# A minibinder against a Lachnospiraceae DUF3846 protein

The starting design was a 93-residue minibinder that laid the face of a β-sheet and an adjoining loop against its target, a DUF3846 domain-containing protein from Lachnospiraceae. Nothing here was measured: the structures are computed, and every statement about binding rests on a prediction of the interface.

Target sequence: MKQEKIQAYLLRVNKLSGVVYKGYLAEVDNILEAEQRYVNYDEPHGLIAVVSITDKIDVICNDEGKLKNFPMNRFFVDDDGGVWDLLVGNAMCVRHNKDGEFTSILPEDIPVIEKHLVPIYPQGLIDYDESEERL

Starting binder: MKKVIRADNGNGIILVIIRNEDDDDKSAIIKINTKEDGTITIYVYDNKLRKLDEVPFDRKVSDEELEELIDYLINADLTAKEAAEYVKEKAEE

Modelled complex:
Amino acid sequence: MKQEKIQAYLLRVNKLSGVVYKGYLAEVDNILEAEQRYVNYDEPHGLIAVVSITDKIDVICNDEGKLKNFPMNRFFVDDDGGVWDLLVGNAMCVRHNKDGEFTSILPEDIPVIEKHLVPIYPQGLIDYDESEERL
Amino acid sequence: MKKVIRADNGNGIILVIIRNEDDDDKSAIIKINTKEDGTITIYVYDNKLRKLDEVPFDRKVSDEELEELIDYLINADLTAKEAAEYVKEKAEE
């Protein structure tokens, strides 16, 4: 079955400047194609990792980003506020269903995502510019 | 169990995350801002991202000295507060 359009919560960091952007919802026409392009910065054949932050919410990111020196984006933070890992490079947050398929982020998920994914440069966050962030 | 994550993305920032699952007080986050003139500022946070200290070095720090400092912070089994004290002492040398 072809993937339906879903709402993903995008976490962008500029590969060259290291600027970390405020997260934003975007409609994604083909999540499987978009994850390859977005988290790999349009490089073909990049490896994808899926990291769960809750029982319902996954983070799609590059599996080799630390080895490729992708810029720092967010701290991964547990329910108690403890940092347990580092997110580098662009990421896409999605829900999953019981069959493991990706589904849309809901507006009420955003505070949960932001609790578990804390920006490394909070004073330097730049609001999303839709003309620059469209992938 | 102790996990260490180190990242250096070429923008003058080195991040070291030390997670000690057996003793939360021995978990710390160290951010090192390096400048073009060879000076550094080291930020020390506990594992809940509370800033414990911000320590500018008022002198040039060689790559070798910086690596020795990082290696010590990783291996010395310090609390986040002890790490901040160590960094402050090194800055005053």

In the starting model, binder residues Leu15, Ile17, Ile29 and Leu49 gathered around the target's Phe75, with the last three also touching its Val83. The target's Met72 lay against binder Ala7, Asn9, Ile13 and Leu15. Binder Arg19, Asn47 and Lys48 made hydrogen bonds to the target backbone at Val83 or Asp80. Each step below was made on the best design so far, the baseline, and compared with it.

## The sheet face and its neighbouring loops

The first step changed binder Leu15 to Lys, and predicted affinity was far lower. From the second strand, the leucine had rested against the target's Met72, Phe75 and Leu86. With lysine, the binder could not be placed with confidence. The likely reason is that a charged amine pays heavily for giving up water among side chains that offer it no polar partner.

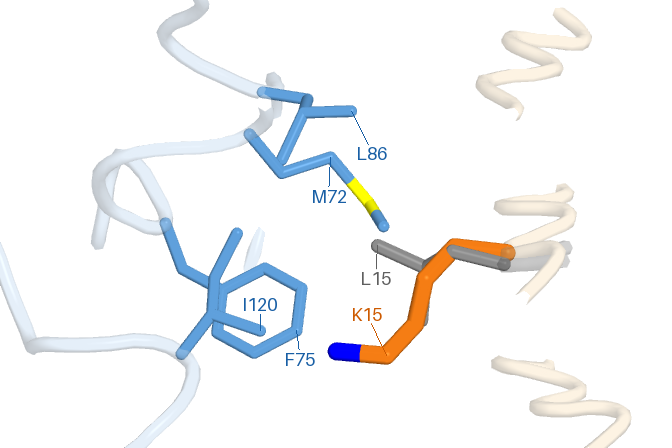
Binder Leu15 to Lys, with the old side chain in gray, the new one in orange, and target Met72, Phe75, Leu86 and Ile120 in blue. Here and below, any dashes link polar atoms that lie close in one sampled model; a bond that most other predictions lack is treated as absent in the text.

Mutating Ile5 to Met, on the binder's first strand, lowered predicted affinity. Isoleucine had touched the target's Asp85 and Leu86, whereas methionine kept only Asp85. Both side chains are hydrophobic, so shape probably mattered: isoleucine branches close to the backbone and suits a strand, while methionine is slender and flexible.

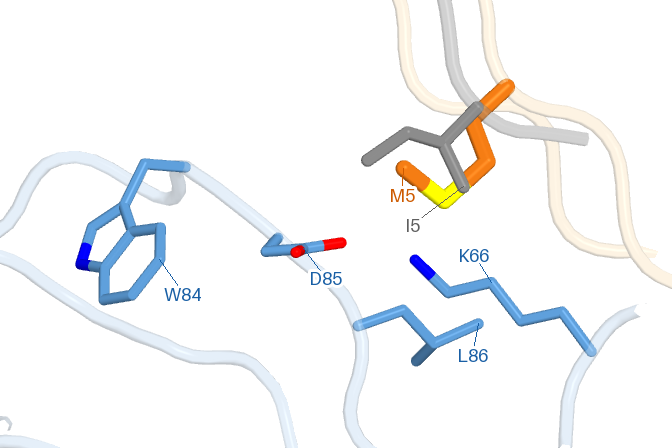
Binder Ile5 to Met, beside target Lys66, Trp84, Asp85 and Leu86.

The next step combined Asp8 to Ser, Ile13 to Val and Lys48 to Leu in the binder, and predicted affinity fell a long way. No reliable pose emerged. In the baseline, Asp8 had only grazed the target's Met72, Ile13 had lain against Met72 and Tyr121, and Lys48 had hydrogen-bonded to the Asp80 backbone while running along Gly81 and Gly82. Valine is shorter than isoleucine, and leucine has no side-chain donor, but this step could not apportion the loss among the mutations.

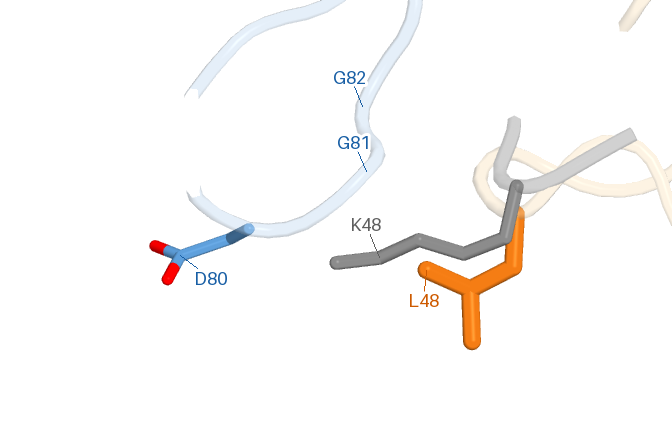
Binder Lys48 to Leu, with the variant overlaid on the baseline pose, near target Asp80, Gly81 and Gly82.

Binder Leu49 to Gly gave a much lower predicted affinity. The leucine had reached from its loop to the target's Phe75, Val83 and Val118, and without it the docking became uncertain. Glycine would leave that nonpolar surface uncovered, and it may also have loosened a loop whose Asn47 and Lys48 both hydrogen-bonded to the target.

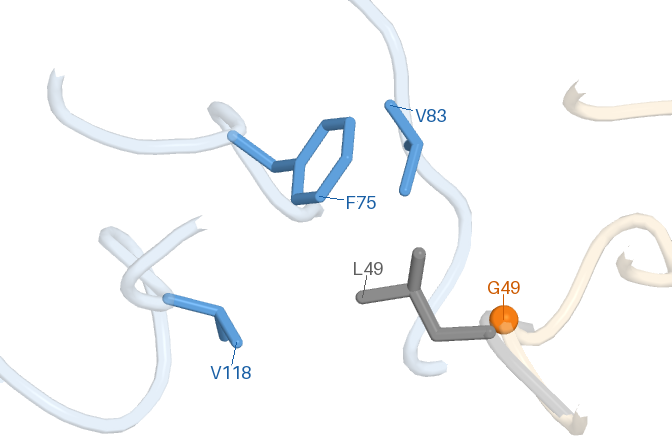
Binder Leu49 to Gly, superposed on the baseline pose, with target Phe75, Val83 and Val118.

With binder Asn9 changed to Gln, predicted affinity was essentially unchanged. Either amide lay against the target's Met72, so this loop position seemed to have room for an extra methylene without profiting from it. The baseline kept asparagine.

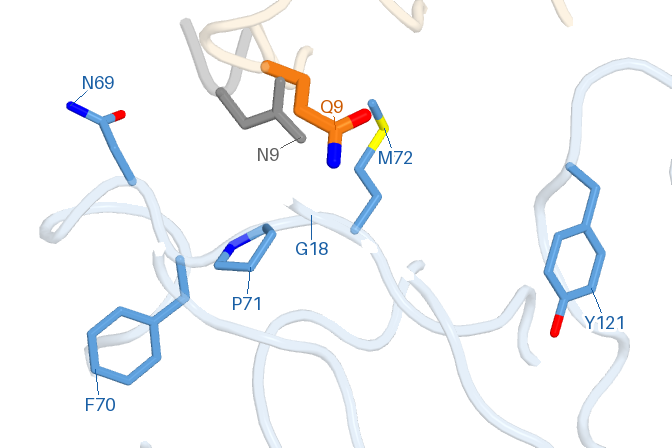
Binder Asn9 to Gln, near target Asn69, Phe70, Pro71, Met72 and Tyr121.

Predicted affinity dropped sharply when Ile29, on the binder's third strand, was mutated to Gly. The isoleucine had covered the target's Phe75 and Val83, and the variant had no dependable placement. As at position 49, the mutation removed a hydrophobic side chain from this patch. Glycine is also a poor strand former, so the sheet itself may have suffered. The starting design remained the baseline.

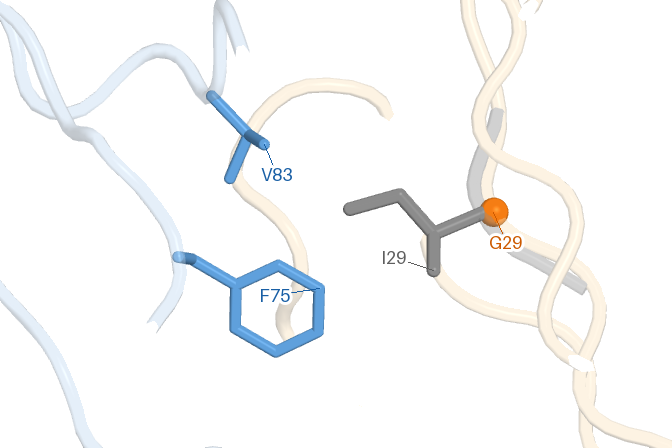
Binder Ile29 to Gly, overlaid on the baseline pose, with target Phe75 and Val83.

## The flanks around target Pro122 and Trp84

Further along the third strand, binder Lys31 to Tyr raised predicted affinity. Lysine had made no persistent contact, but tyrosine settled against the target's Tyr121 and Pro122. Aromatic rings pack well against proline and against one another, which plausibly let this one extend the interface onto the target's loop. The Tyr31 design became the baseline.

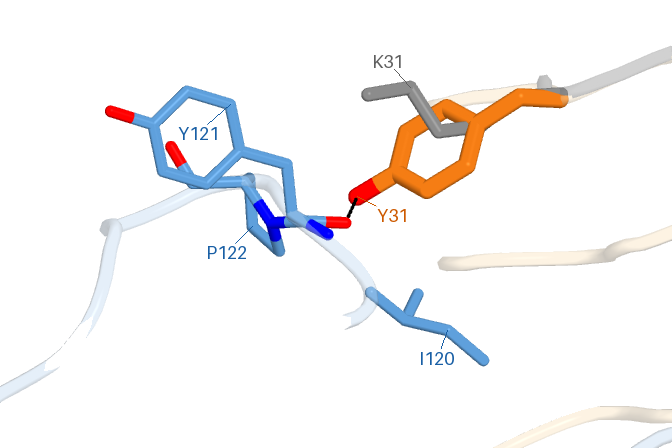
Binder Lys31 to Tyr, with target Ile120, Tyr121 and Pro122.

The following step took binder Arg19 to Tyr, and predicted affinity came out lower. In this baseline, the arginine on the second strand formed a salt bridge with the target's Asp78 and a hydrogen bond to the Val83 backbone. Tyrosine exchanged these for packing on the target's Trp84, and binder Ile13 lost touch with target Met72. The aromatic contact apparently did not repay what was given up, and Arg19 stayed.

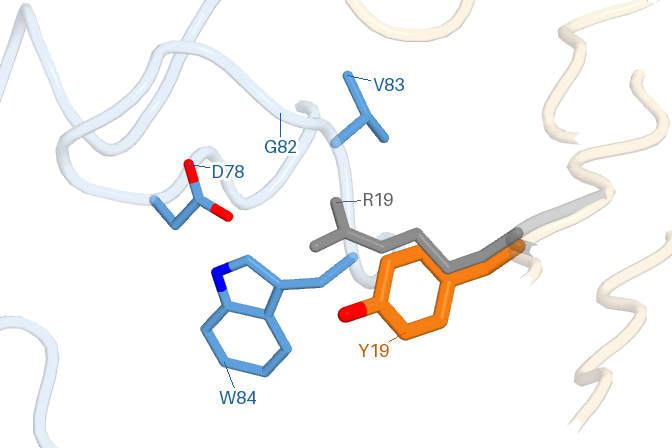
Binder Arg19 to Tyr, among target Asp78, Gly82, Val83 and Trp84.

On the binder's fourth strand, Tyr45 to Met brought a higher predicted affinity. The tyrosine had had no lasting contact with the target. Methionine reached the target's Pro122, and binder Tyr43 now met that proline too, although Arg19 gave up its hydrogen bond to the target's Val83. Perhaps the more pliable side chain let this part of the sheet fit closer to the loop. Met45 was carried forward alongside Tyr31.

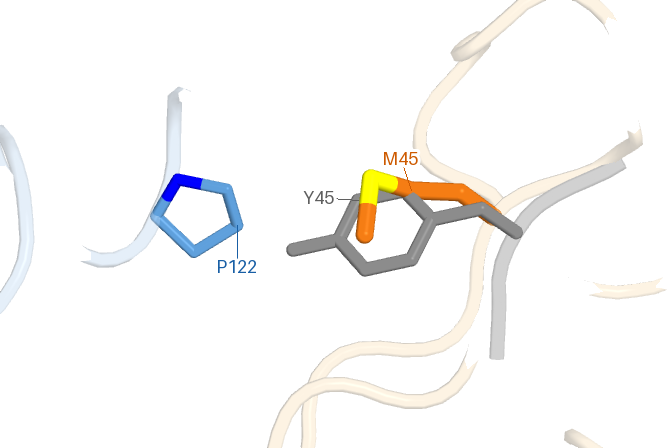
Binder Tyr45 to Met, next to target Pro122.

Thr34 to Ser, Arg50 to Glu and Lys51 to Leu entered the binder together, and predicted affinity was higher than the baseline's. Positions 34 and 50 made no regular contact before or after. Position 51, in a loop, went from a lysine with no fixed partner to a leucine lying against the target's Tyr121. That new packing is the most visible explanation, but none of these mutations was tested alone, and the change in charge could also have mattered. All three joined the baseline.

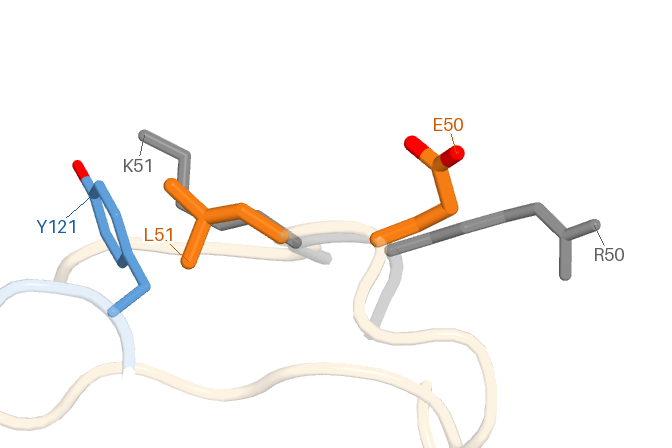
Binder Lys51 to Leu and Arg50 to Glu, shown with target Tyr121.

Changing binder Tyr31 to Leu reduced predicted affinity. By then the tyrosine spanned the target's Ile120, Tyr121, Pro122 and Gln123. Leucine touched the target's Leu125 instead, as did binder Asn33 and Tyr43, suggesting that this stretch of the target sat differently. Since tyrosine had outdone both lysine and leucine, the broad ring seemed to supply something that an aliphatic chain did not. The baseline retained Tyr31.

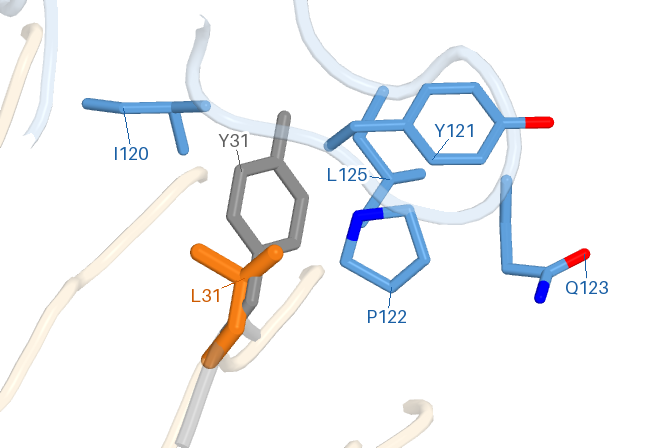
Binder Tyr31 to Leu, with target Ile120, Tyr121, Pro122, Gln123 and Leu125.

## The binder's loops and inner strands

Predicted affinity was lower for Asp8 to Phe, on the binder's first strand. Aspartate had merely brushed the target's Asn69 and Met72, and phenylalanine made firmer contact with Asn69. Elsewhere, however, binder Tyr31 lost target Gln123 and binder Leu51 lost target Tyr121. The bulky ring may have shifted the binder, gaining a contact with a polar residue at the expense of packing on the flank.

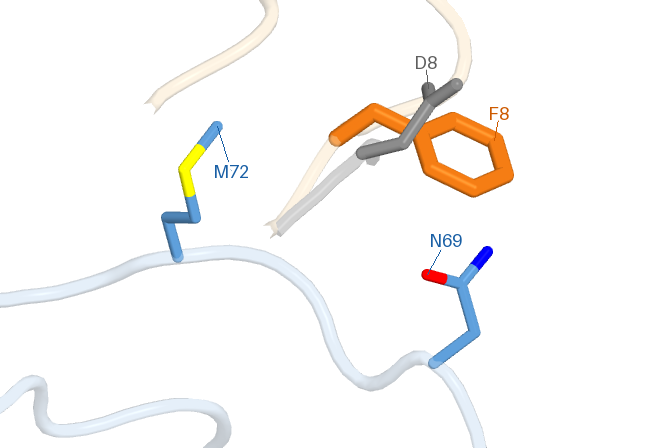
Binder Asp8 to Phe, beside target Asn69 and Met72.

Binder Lys48 to Leu, this time alone, gave a lower predicted affinity. Leucine still touched the target's Gly81, but lost Gly82 and the hydrogen bond to the Asp80 backbone. Binder Arg19 meanwhile left the target's Trp84 and regained its bond to the Val83 backbone. Lysine probably suited this loop because its long chain could lie over the glycines while its amine reached a carbonyl. The loss was milder than in the earlier triple mutant, hinting that the other mutations had contributed there, though the baseline had since changed.

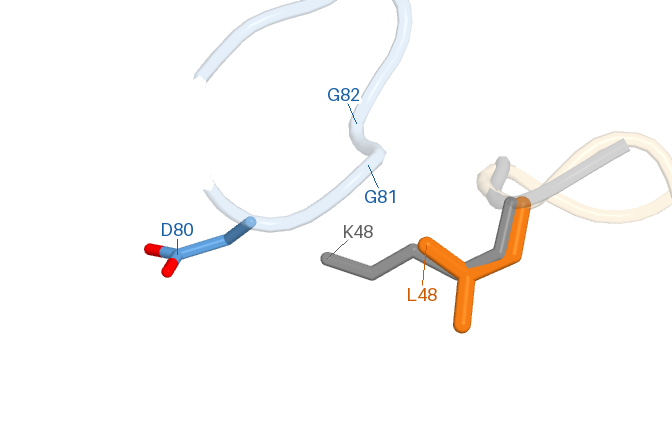
Binder Lys48 to Leu, against target Asp80, Gly81 and Gly82.

At the same binder position, Lys48 to Glu left predicted affinity far lower. Glutamate lost the hydrogen bond and scarcely reached the target's Gly81, and binder Arg19 shifted just as it had with leucine. The target loop is acidic, with Asp78, Asp79 and Asp80 in succession. The order of lysine, then leucine, then glutamate fitted a preference for positive charge, with repulsion probably adding to the cost of the lost contacts.

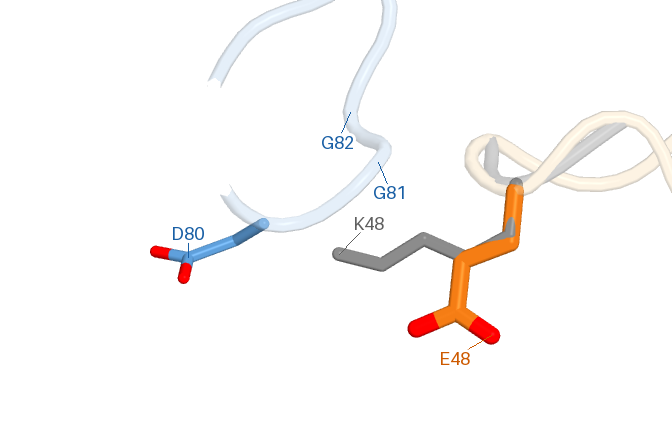
Binder Lys48 to Glu, against target Asp80, Gly81 and Gly82.

Another step combined Ala7 to Ile, Ile17 to Asn and Arg19 to Trp in the binder, and predicted affinity was much lower. These positions had contacted the target's Met72, its Phe75 and Val83, and its Trp84, respectively, and the variant yielded no trustworthy pose. Asparagine would bring a polar group into the hydrophobic patch, isoleucine might crowd Met72, and tryptophan would remove the arginine's charge. Any or all could have been responsible.

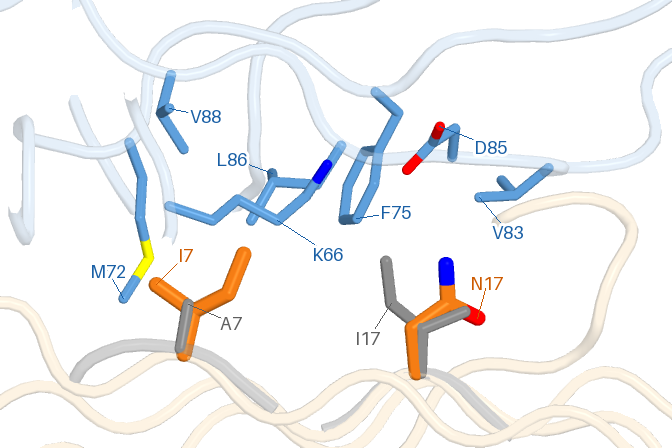
Binder Ile17 to Asn and Ala7 to Ile, overlaid on the baseline pose, with target residues including Met72, Phe75, Val83 and Leu86.

Mutating binder Asn11 to Gln lowered predicted affinity. From its loop, asparagine had lightly touched the target's Leu16 and Ser17, while glutamine held no consistent contact. Binder Tyr31 and Leu51 also lost target Gln123 and Tyr121, as they had with Phe8. The local contacts did not explain why so small a change should reach that far, and Asn11 was kept.

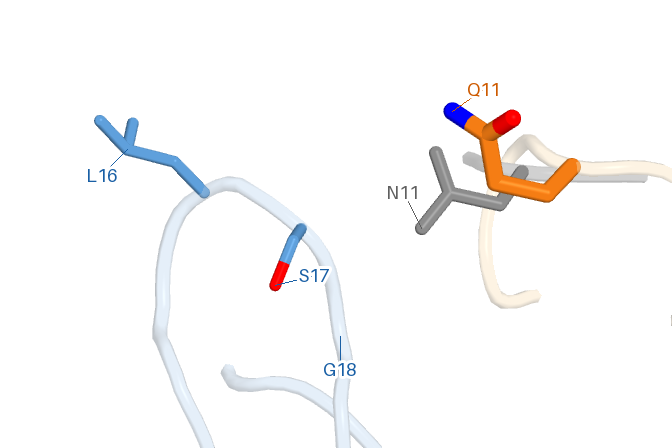
Binder Asn11 to Gln, near target Leu16, Ser17 and Gly18.

## The interface as a whole

The best design carried Lys31 to Tyr, Thr34 to Ser, Tyr45 to Met, Arg50 to Glu and Lys51 to Leu. Its predicted affinity was far higher than that of the starting design, and its interface was modelled with confidence.

Final binder: MKKVIRADNGNGIILVIIRNEDDDDKSAIIYINSKEDGTITIYVMDNKLELLDEVPFDRKVSDEELEELIDYLINADLTAKEAAEYVKEKAEE

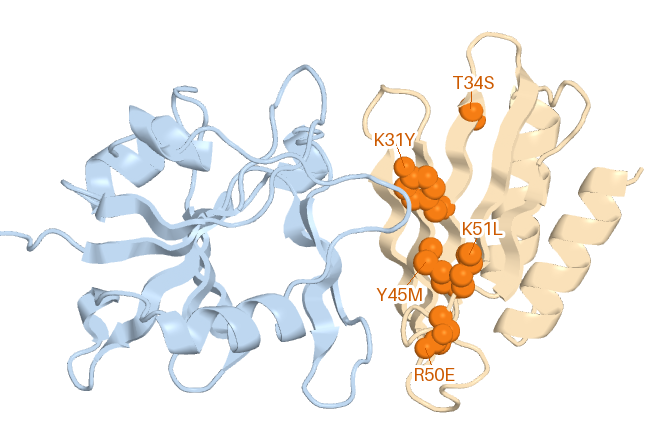
The final complex, with the target in pale blue, the binder in pale orange, and the side chains that differ from the start as orange spheres.

The predictions favored a hydrophobic centre covering the target's Met72, Phe75, Val83 and Leu86, supplied by binder Leu15, Ile17, Ile29 and Leu49. Charge at position 15 and glycine at 29 or 49 were the clearest things to avoid there, and isoleucine was preferred to methionine at position 5.

Along the target's loop from Ile120 to Gln123, they favored added packing, with an aromatic ring at binder position 31, supported by Tyr43 and Leu51, although Leu51 was only tested with other mutations. Methionine was preferred to tyrosine at 45, possibly for an indirect reason, since it kept no steady contact of its own in the final model. At the rim, Asp8 and Asn11 fared better than the larger residues tried.

Beside the target's acidic loop, the predictions favored keeping binder Arg19 and Lys48, along with the backbone hydrogen bond from Asn47 to target Val83. Position 48 called for a long, positively charged hydrogen-bond donor, and an acidic side chain was the least favored choice tried there.